Reading a nanobody interface with a PIN family toxin

Target sequence: MKVIIDTNVLINVLRSSSTRSASYKVLELCLKQELNPQMGAALFAEHEDVAYRDHIIRKSIYDTYEIDQILDGYFSVCDWVKINYLWRPNLKDEGDNHIVDLAVASNAKYVITQNVKDLLSGDLKSSFEVLTPEDFLKKVI

Starting nanobody sequence: QVQLVESGGGLVQAGGSLRLSCAASGSSIEYANVGWYRQAPGKQRELVAAIIFFGVLRYADSVKGRFTLSRDNAKNTVYLQMNSLKPEDTAVYYCNVDGDEEYWGQGTQVTVSS

A model of the two together, with the target as the first chain:
Amino acid sequence: MKVIIDTNVLINVLRSSSTRSASYKVLELCLKQELNPQMGAALFAEHEDVAYRDHIIRKSIYDTYEIDQILDGYFSVCDWVKINYLWRPNLKDEGDNHIVDLAVASNAKYVITQNVKDLLSGDLKSSFEVLTPEDFLKKVI
Amino acid sequence: QVQLVESGGGLVQAGGSLRLSCAASGSSIEYANVGWYRQAPGKQRELVAAIIFFGVLRYADSVKGRFTLSRDNAKNTVYLQMNSLKPEDTAVYYCNVDGDEEYWGQGTQVTVSS
Repeated sequence: MKVIIDTNVLINVLRSSSTRSASYKVLELCLKQELNPQMGAALFAEHEDVAYRDHIIRKSIYDTYEIDQILDGYFSVCDWVKINYLWRPNLKDEGDNHIVDLAVASNAKYVITQNVKDLLSGDLKSSFEVLTPEDFLKKVI
Repeated sequence: QVQLVESGGGLVQAGGSLRLSCAASGSSIEYANVGWYRQAPGKQRELVAAIIFFGVLRYADSVKGRFTLSRDNAKNTVYLQMNSLKPEDTAVYYCNVDGDEEYWGQGTQVTVSS
């Protein structure tokens, strides 16, 4: 099952001591290969950028070496999708959502995020469903 | 029924070594968080070493460089190699397996004499 995991789900795992959180359970399913997390250059860059911010590291229960190992382990189970764009003279189209681009390019069925409202506007119609980790586990699993 | 069988504890001279084993039955440890905690008299139980989050090794600062945690999935067993033991390492050591449910061993005594 192809899914996209938003950065805030990953950050929640890094900041939480709970192995029973919904975010942790979703990532566990990815390692078991019961979920197939999709990854692209933009989402990867966002994960790397956010995970190593000073305030994230200070509040994490993991040190920087442990975070390196967690991210490497997660990226190793991801399917990497090349997103080819037609010529883009205006790369500053800030209305584009890199998660939406990845979801379309990968044919992902679900986007899993802590904040459903921030991810999708009311104008977006899509072939994928946006769920919290908790709602995804209840509805799909 | 899940059972954890701990072994390898005992009395050892300071500077010596011990190897703790925790054999699990009734549940696989492959995707579980597994590790060792210890509790000295009058103190809270503390993490010693764990394999967490799909293979990430975590050690308490007091044991880094001296203790090595490993897992043998084929034997469904986790090991703690304890080298350069100090009297401060004296405690009851508990195996922990945390997958779908959390399980604890009965504890094994480690005593380090000066």

The target was a putative PIN family toxin component of a toxin-antitoxin system from Gammaproteobacteria. The site comprised helical residues Y24, L27, E28, L31, K32, E66, Q69, I70, G73, Y74 and V77, together with loop residues T19, R20, I61 and Y62. It thus offered a hydrophobic patch mixed with polar and charged groups.

The binder, a nanobody of 114 residues, is numbered here sequentially rather than by an antibody scheme. It began by contacting the target through Y31 and N33 in CDR1, I52, F53, F54, V56 and R58 in CDR2, and D98 in CDR3. Every structure and outcome below came from computational prediction, with no laboratory measurement. Each candidate was built on the working design, the best one so far, and compared with it. All mutations were in the binder.

The first candidate carried D100W in CDR3, where the aspartate had only grazed target R20 and K25. The mutation was predicted to make the nanobody a looser binder than the starting design. The variant could not be placed reliably on the target, so its contacts were unknown. A bulky, neutral ring may have suited these basic neighbors less well than a small acid. D100 stayed.

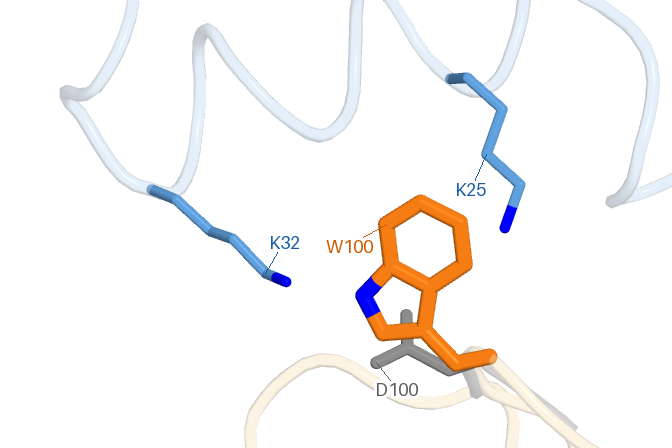
D100W overlaid on the earlier design's pose near target K25 and K32, with the old side chain gray, the new one orange and target residues blue. Throughout, dashed lines are the polar contacts of just the one model drawn; only those that persist from model to model count as bonds in the text.

The next candidate carried N33Q in CDR1, where the asparagine had formed a hydrogen bond with target Y24. In the model, this binder engaged the target more tightly than the starting design did. Q33 gave up that bond and rested against target T19, while binder F54 picked up target I70. The extra methylene probably supplied useful reach with little added bulk. This candidate became the working design.

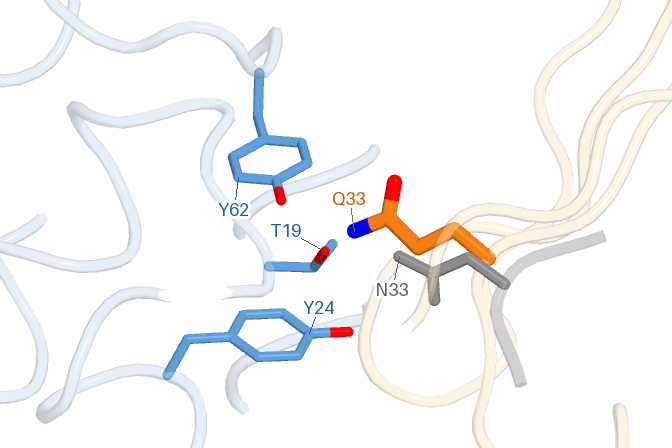
N33Q with target T19, Y24 and Y62.

V34M altered the neighboring CDR1 residue, a valine with no consistent target contact. The variant showed essentially unchanged predicted binding. The methionine made no lasting contact either, and although a salt bridge appeared between binder D100 and target K25, it brought no evident benefit. Position 34 probably faced away from the interface. The valine was retained.

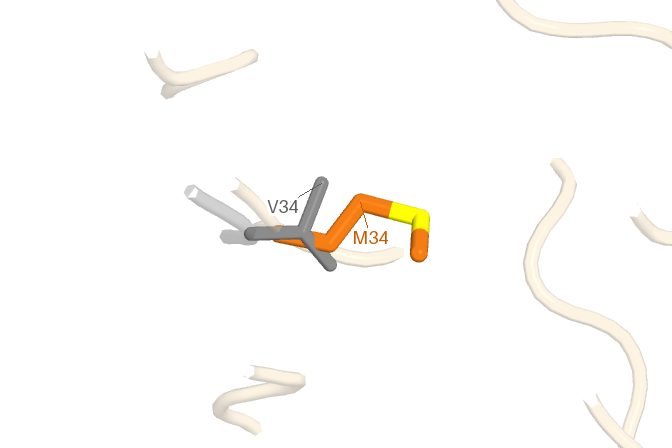
V34M, with no target residue near enough to be drawn.

F53I and D98E came together. In CDR2, F53 had lain against target V13, Y24, L27 and I70; in CDR3, D98 had made a hydrogen bond to target T19 and a salt bridge with R20. The variant's affinity was estimated to be higher than that of the working design. I53 kept only Y24 and L27, and E98 leaned on T19 without either polar interaction. Elsewhere, binder I52 reached target I70 and binder R58 settled against target Y62 and E66, while binder V56 lost E66. A smaller residue at 53 may have let CDR2 seat more closely, but the effects of the two mutations could not be separated. Both entered the working design.

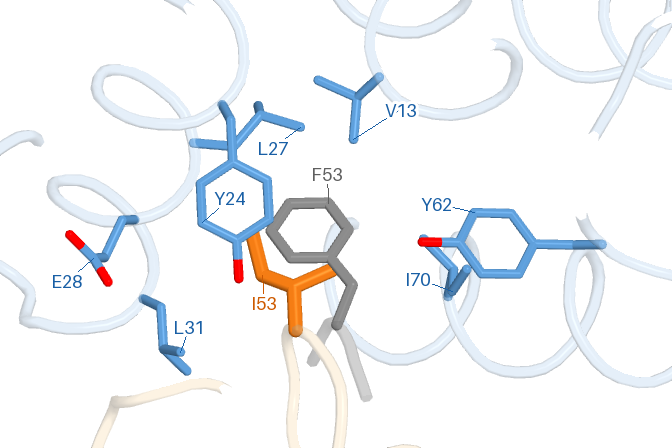
F53I, one of the paired mutations, with target Y24, L27, I70 and their neighbors.

I52L and I53D changed adjacent CDR2 residues, the first of which had touched target Y62 and I70, and the second Y24 and L27. When the pair was modeled, the complex was strongly destabilized, and no dependable binding arrangement emerged. Burying a carboxylate among nonpolar side chains is costly, which made D53 a reasonable suspect, although the different branching of leucine at 52 could also have mattered. Neither mutation was kept.

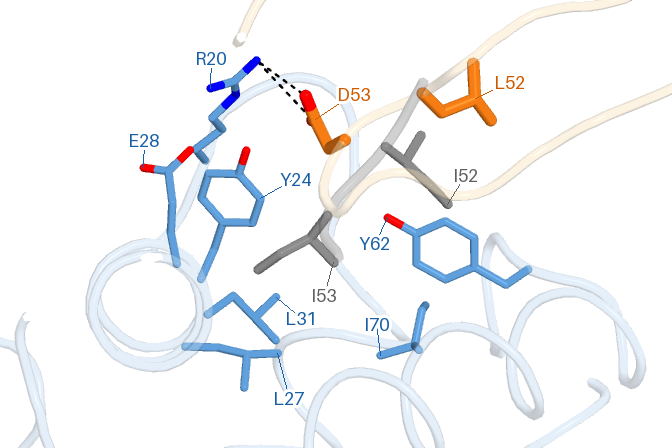
I52L and I53D with target residues including Y24, L27, Y62 and I70.

Another CDR2 candidate combined V56I and R58H. V56 had contacted target Q69 and I70. R58 had hydrogen-bonded to the backbone of target I61, lain along Y62 and E66, and formed a salt bridge with E66. The pair was predicted to make a far looser binder than the working design. I56 touched only Q69, and H58 only E66, to which it made a hydrogen bond. Binder I52 lost target I70, while binder E98 gained a hydrogen bond to target T19. Histidine, shorter and mostly neutral, probably could not reproduce the arginine's network, though I56 may have shared in the loss. V56 and R58 remained.

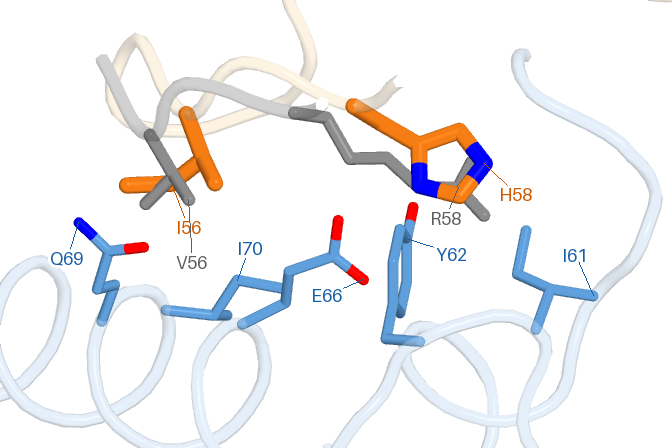
V56I and R58H with target I61, Y62, E66, Q69 and I70.

I53W replaced the isoleucine that sat against target Y24 and L27. The binder bearing it was computed to engage the target much less tightly than the working design did. Yet W53 touched target V13, Y24, L27, Y62 and I70, and hydrogen-bonded to Y62. Binder V56 and D100 also gained contacts, but binder I52 lost target I70, and R58 no longer lay closely along target E66. The large ring probably made its own contacts at the expense of its neighbors' fit, so a residue that touched more did not mean a better interface. The mutation was dropped.

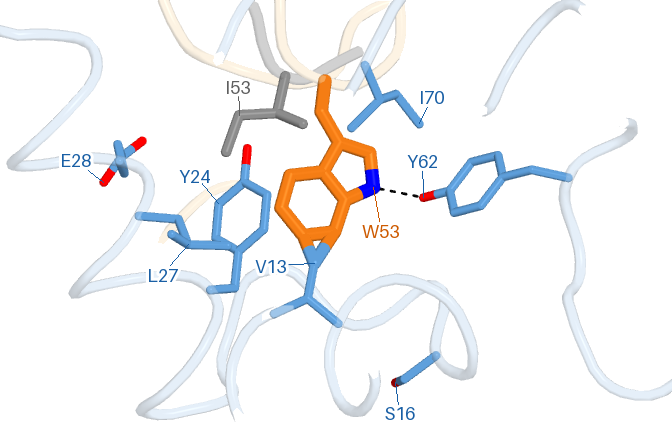
I53W with target residues including V13, Y24, L27, Y62 and I70.

E101G removed a CDR3 side chain that had no regular contact with the target. Predicted binding was about the same as for the working design. The glycine only brushed target R20, suggesting that this glutamate had contributed little. The working design kept E101.

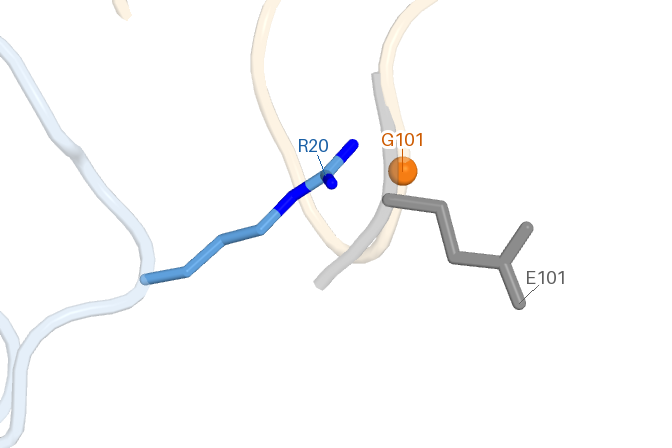
E101G with target R20.

I53W was then paired with F54I. I53 had contacted target Y24 and L27, and F54 at this stage lay against target L31, G73 and Y74. The variant's affinity was estimated to be far below that of the working design, and the prediction did not settle on a trustworthy complex. Shrinking residue 54 evidently failed to compensate for enlarging 53. Since I53W had already fared badly alone, this said little about F54I itself. Both were discarded.

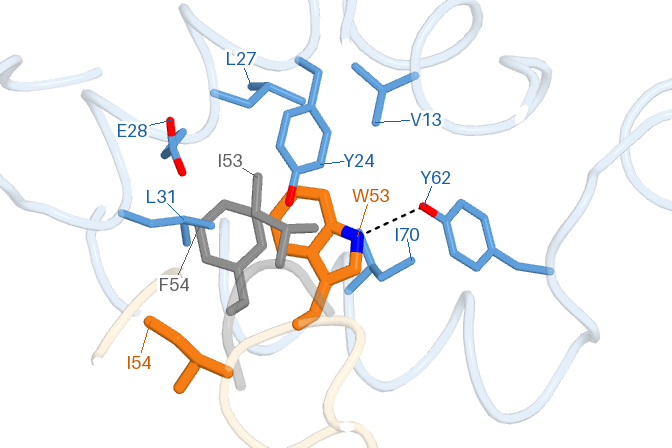
I53W and F54I with target residues including Y24, L27, L31 and I70.

E102S changed a CDR3 glutamate that made only glancing contact with target R20. When it was modeled, the complex was stabilized relative to the working design. The serine was just as marginal a neighbor of R20, so the contacts did not explain the gain. Relief of charge crowding in the acidic CDR3 was conceivable, but removing the adjacent E101 had not helped. E102S joined the working design.

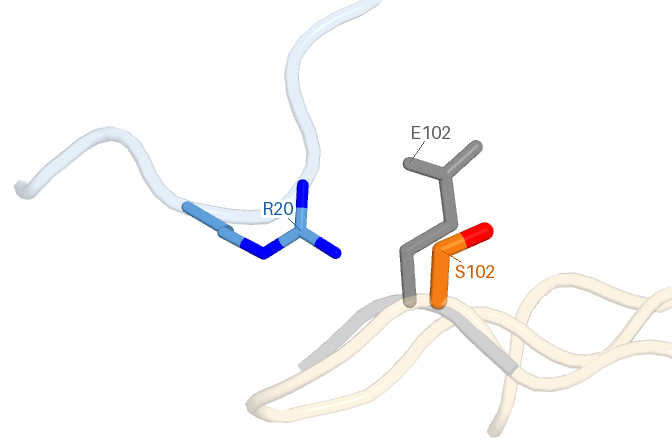
E102S with target R20.

Q33W replaced the CDR1 glutamine resting against target T19. It was predicted to make the nanobody a much looser binder than the working design. W33 still touched T19, but binder I52 lost target I70 and binder R58 lost its close fit along target E66. The rigid ring may have pushed CDR2 out of position, where the slimmer, flexible glutamine had been accommodated. Q33 stayed.

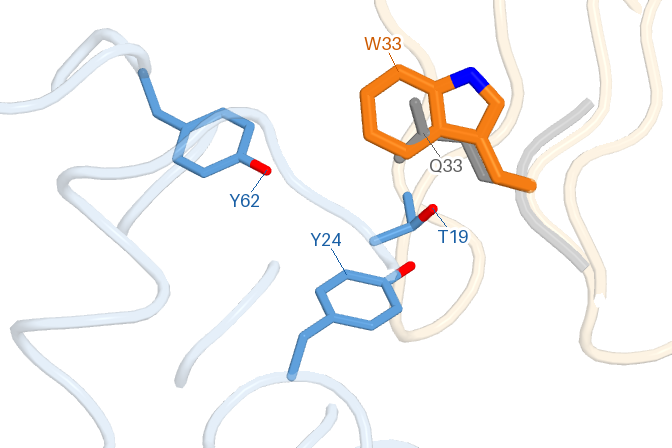
Q33W with target T19, Y24 and Y62.

I53T put a smaller, polar side chain in place of the isoleucine contacting target Y24 and L27. In the model, this binder held the target far less tightly than the working design did. T53 touched Y24 and I70 and hydrogen-bonded to target Y62, but no longer reached L27. Binder V56 gained target E66, while binder I52, R58 and E98 lost close contact with target I70, E66 and T19, respectively. Taken with the tryptophan result, this suggested that the position preferred a nonpolar side chain of moderate size, and that a hydrogen bond to Y62 was no substitute. I53 was retained.

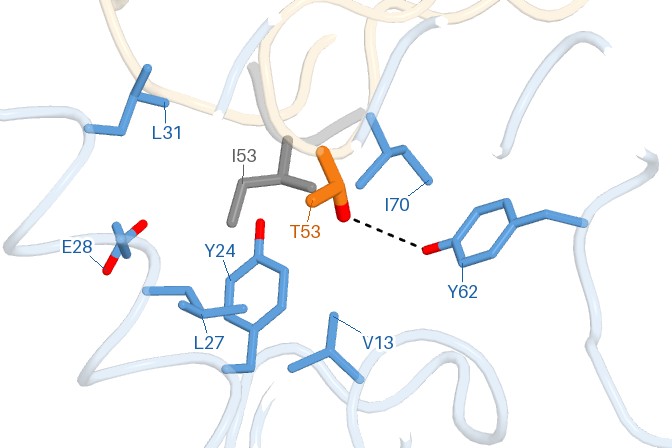
I53T with target residues including Y24, L27, Y62 and I70.

G99L added a side chain in CDR3, where the glycine had just skirted target T19 and R20. The variant showed little change in predicted binding. The leucine merely grazed R20, and presumably found no hydrophobic surface to cover. It was not carried forward.

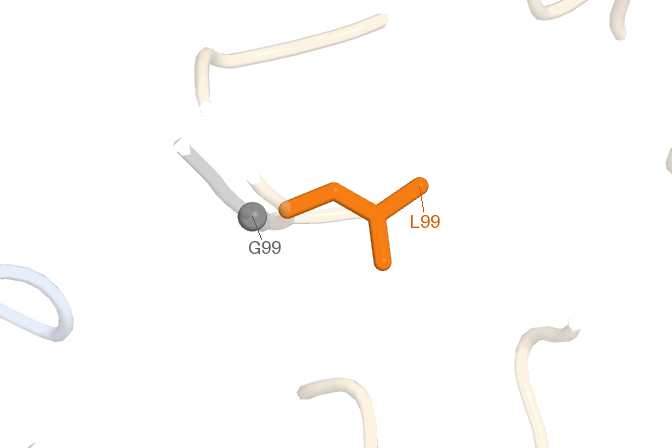
G99L, with no target residue within drawing range.

F54W enlarged the CDR2 aromatic residue, which by now contacted target L31, I70, G73 and Y74. The variant's estimated affinity was much lower than that of the working design. W54 gained L27 and lost G73, and its neighbors rearranged. Binder I53 traded target L27 for Y62, V56 gained target E66, I52 lost target I70, and R58 lost target Y62. Glycine leaves a shallow hollow on a helix, and the phenyl ring probably fitted the surface around G73 better than the larger indole could. F54 remained.

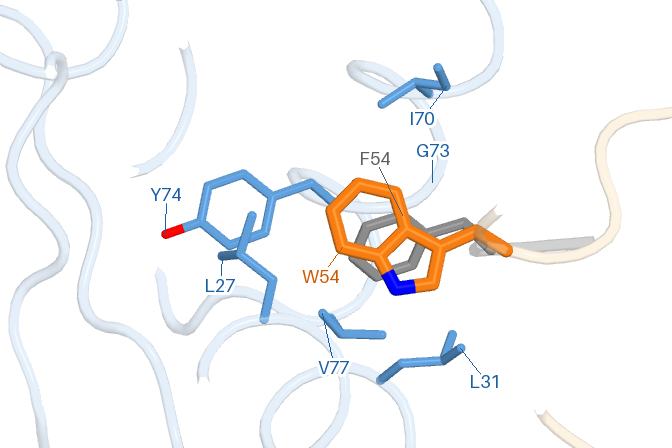
F54W with target L27, L31, I70, G73, Y74 and V77.

L57T changed a CDR2 leucine that lightly touched target Q69. When it was modeled, the stability of the complex was essentially unaffected. The threonine was equally peripheral to Q69, and binder F54 lost target I70 at no apparent cost. Although it lay between two contact residues, position 57 seemed to matter little. The leucine was kept.

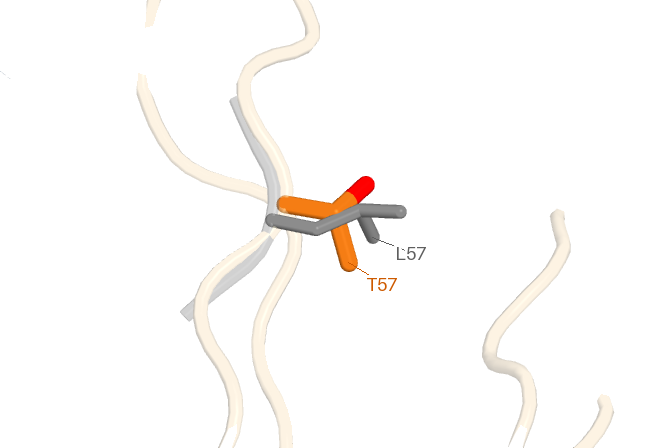
L57T, with no target residue close enough to appear.

Y31R and E101D were introduced together. Y31 in CDR1 had lain against target L31 and K32, whereas E101 in CDR3 now had a fleeting contact with target R20. The pair was predicted to make a far looser binder than the working design. R31 only brushed target E28 and K32, D101 stayed marginal, and binder I52 lost target I70. Position 101 had earlier tolerated glycine, so losing the tyrosine was the likelier cause, though this candidate could not establish it. Neither mutation was adopted.

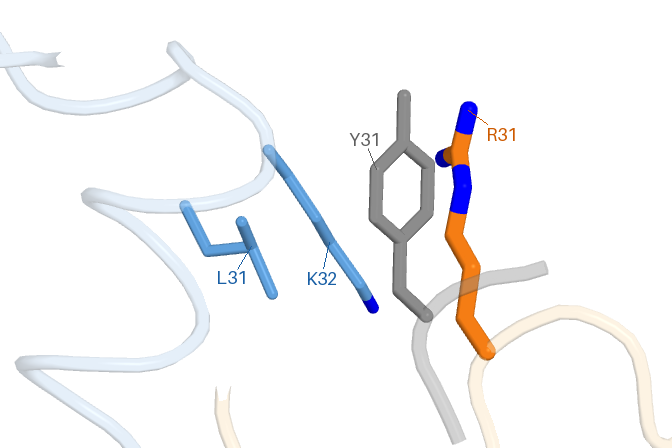
Y31R, one of the paired mutations, with target L31 and K32.

Y31D by itself replaced the same tyrosine beside target L31 and K32. The binder bearing it was computed to engage the target much less tightly than the working design did. D31 scarcely reached target L31 and formed no salt bridge with K32. Binder Q33 switched from target T19 to a hydrogen bond with Y24, and binder I52 and R58 again lost close contact with target I70 and E66. Neither charge had served at position 31, which suggested that the tyrosine's value lay in covering the leucine and the nonpolar stem of the lysine. Y31 stayed.

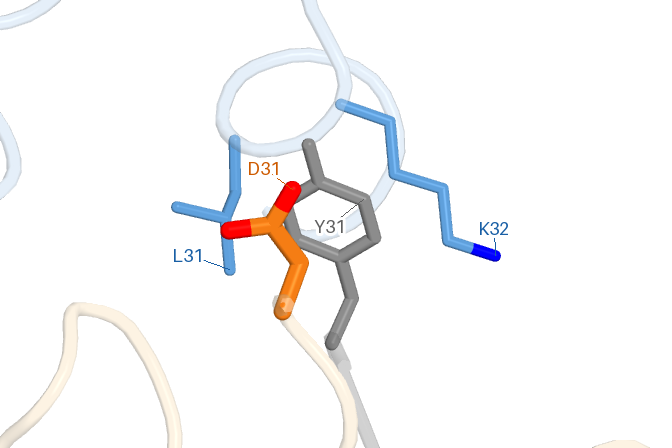
Y31D with target L31 and K32.

The best design overall was therefore the one carrying N33Q, F53I, D98E and E102S. Its predicted binding was far better than that of the starting nanobody, and its interface was modeled with confidence.

Final nanobody sequence: QVQLVESGGGLVQAGGSLRLSCAASGSSIEYAQVGWYRQAPGKQRELVAAIIIFGVLRYADSVKGRFTLSRDNAKNTVYLQMNSLKPEDTAVYYCNVEGDESYWGQGTQVTVSS

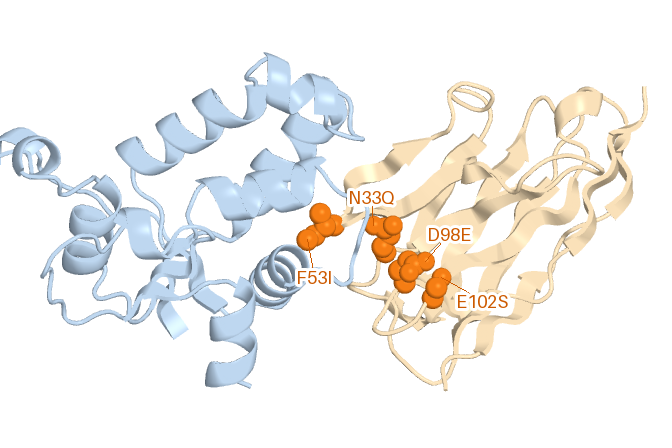
The whole final complex, with the target pale blue, the binder pale orange and the side chains that differ from the start as orange spheres.

For this target, the predictions favored a closely fitted, nonpolar CDR2: binder I52 against target Y62 and I70, a medium-sized aliphatic I53 against Y24 and L27, the phenyl ring of F54 across L31, I70, G73 and Y74, and a compact V56 against Q69 and I70. Beside it, the long, positive R58 linked target I61, Y62 and E66. The evidence for positions 52, 56 and 58 came from contacts and paired mutations, and was less direct.

Around that core, the predictions favored an aromatic Y31 over target L31 and K32, and a slender Q33 at target T19. In the final model, binder E98 lay against target T19 and formed a salt bridge with R20, which also hydrogen-bonded to the backbone of binder D100. Serine was preferred to glutamate at 102 for unclear reasons, while the single mutations at 34, 57, 99 and 101 made little difference.

The predictions argued against tryptophan at 33, 53, 54 and 100, polar residues at 53, and charged residues at 31. Every much poorer candidate whose contacts could be read had lost the contact between binder I52 and target I70, so a new contact deserved suspicion whenever it came at the cost of the surrounding CDR2 fit.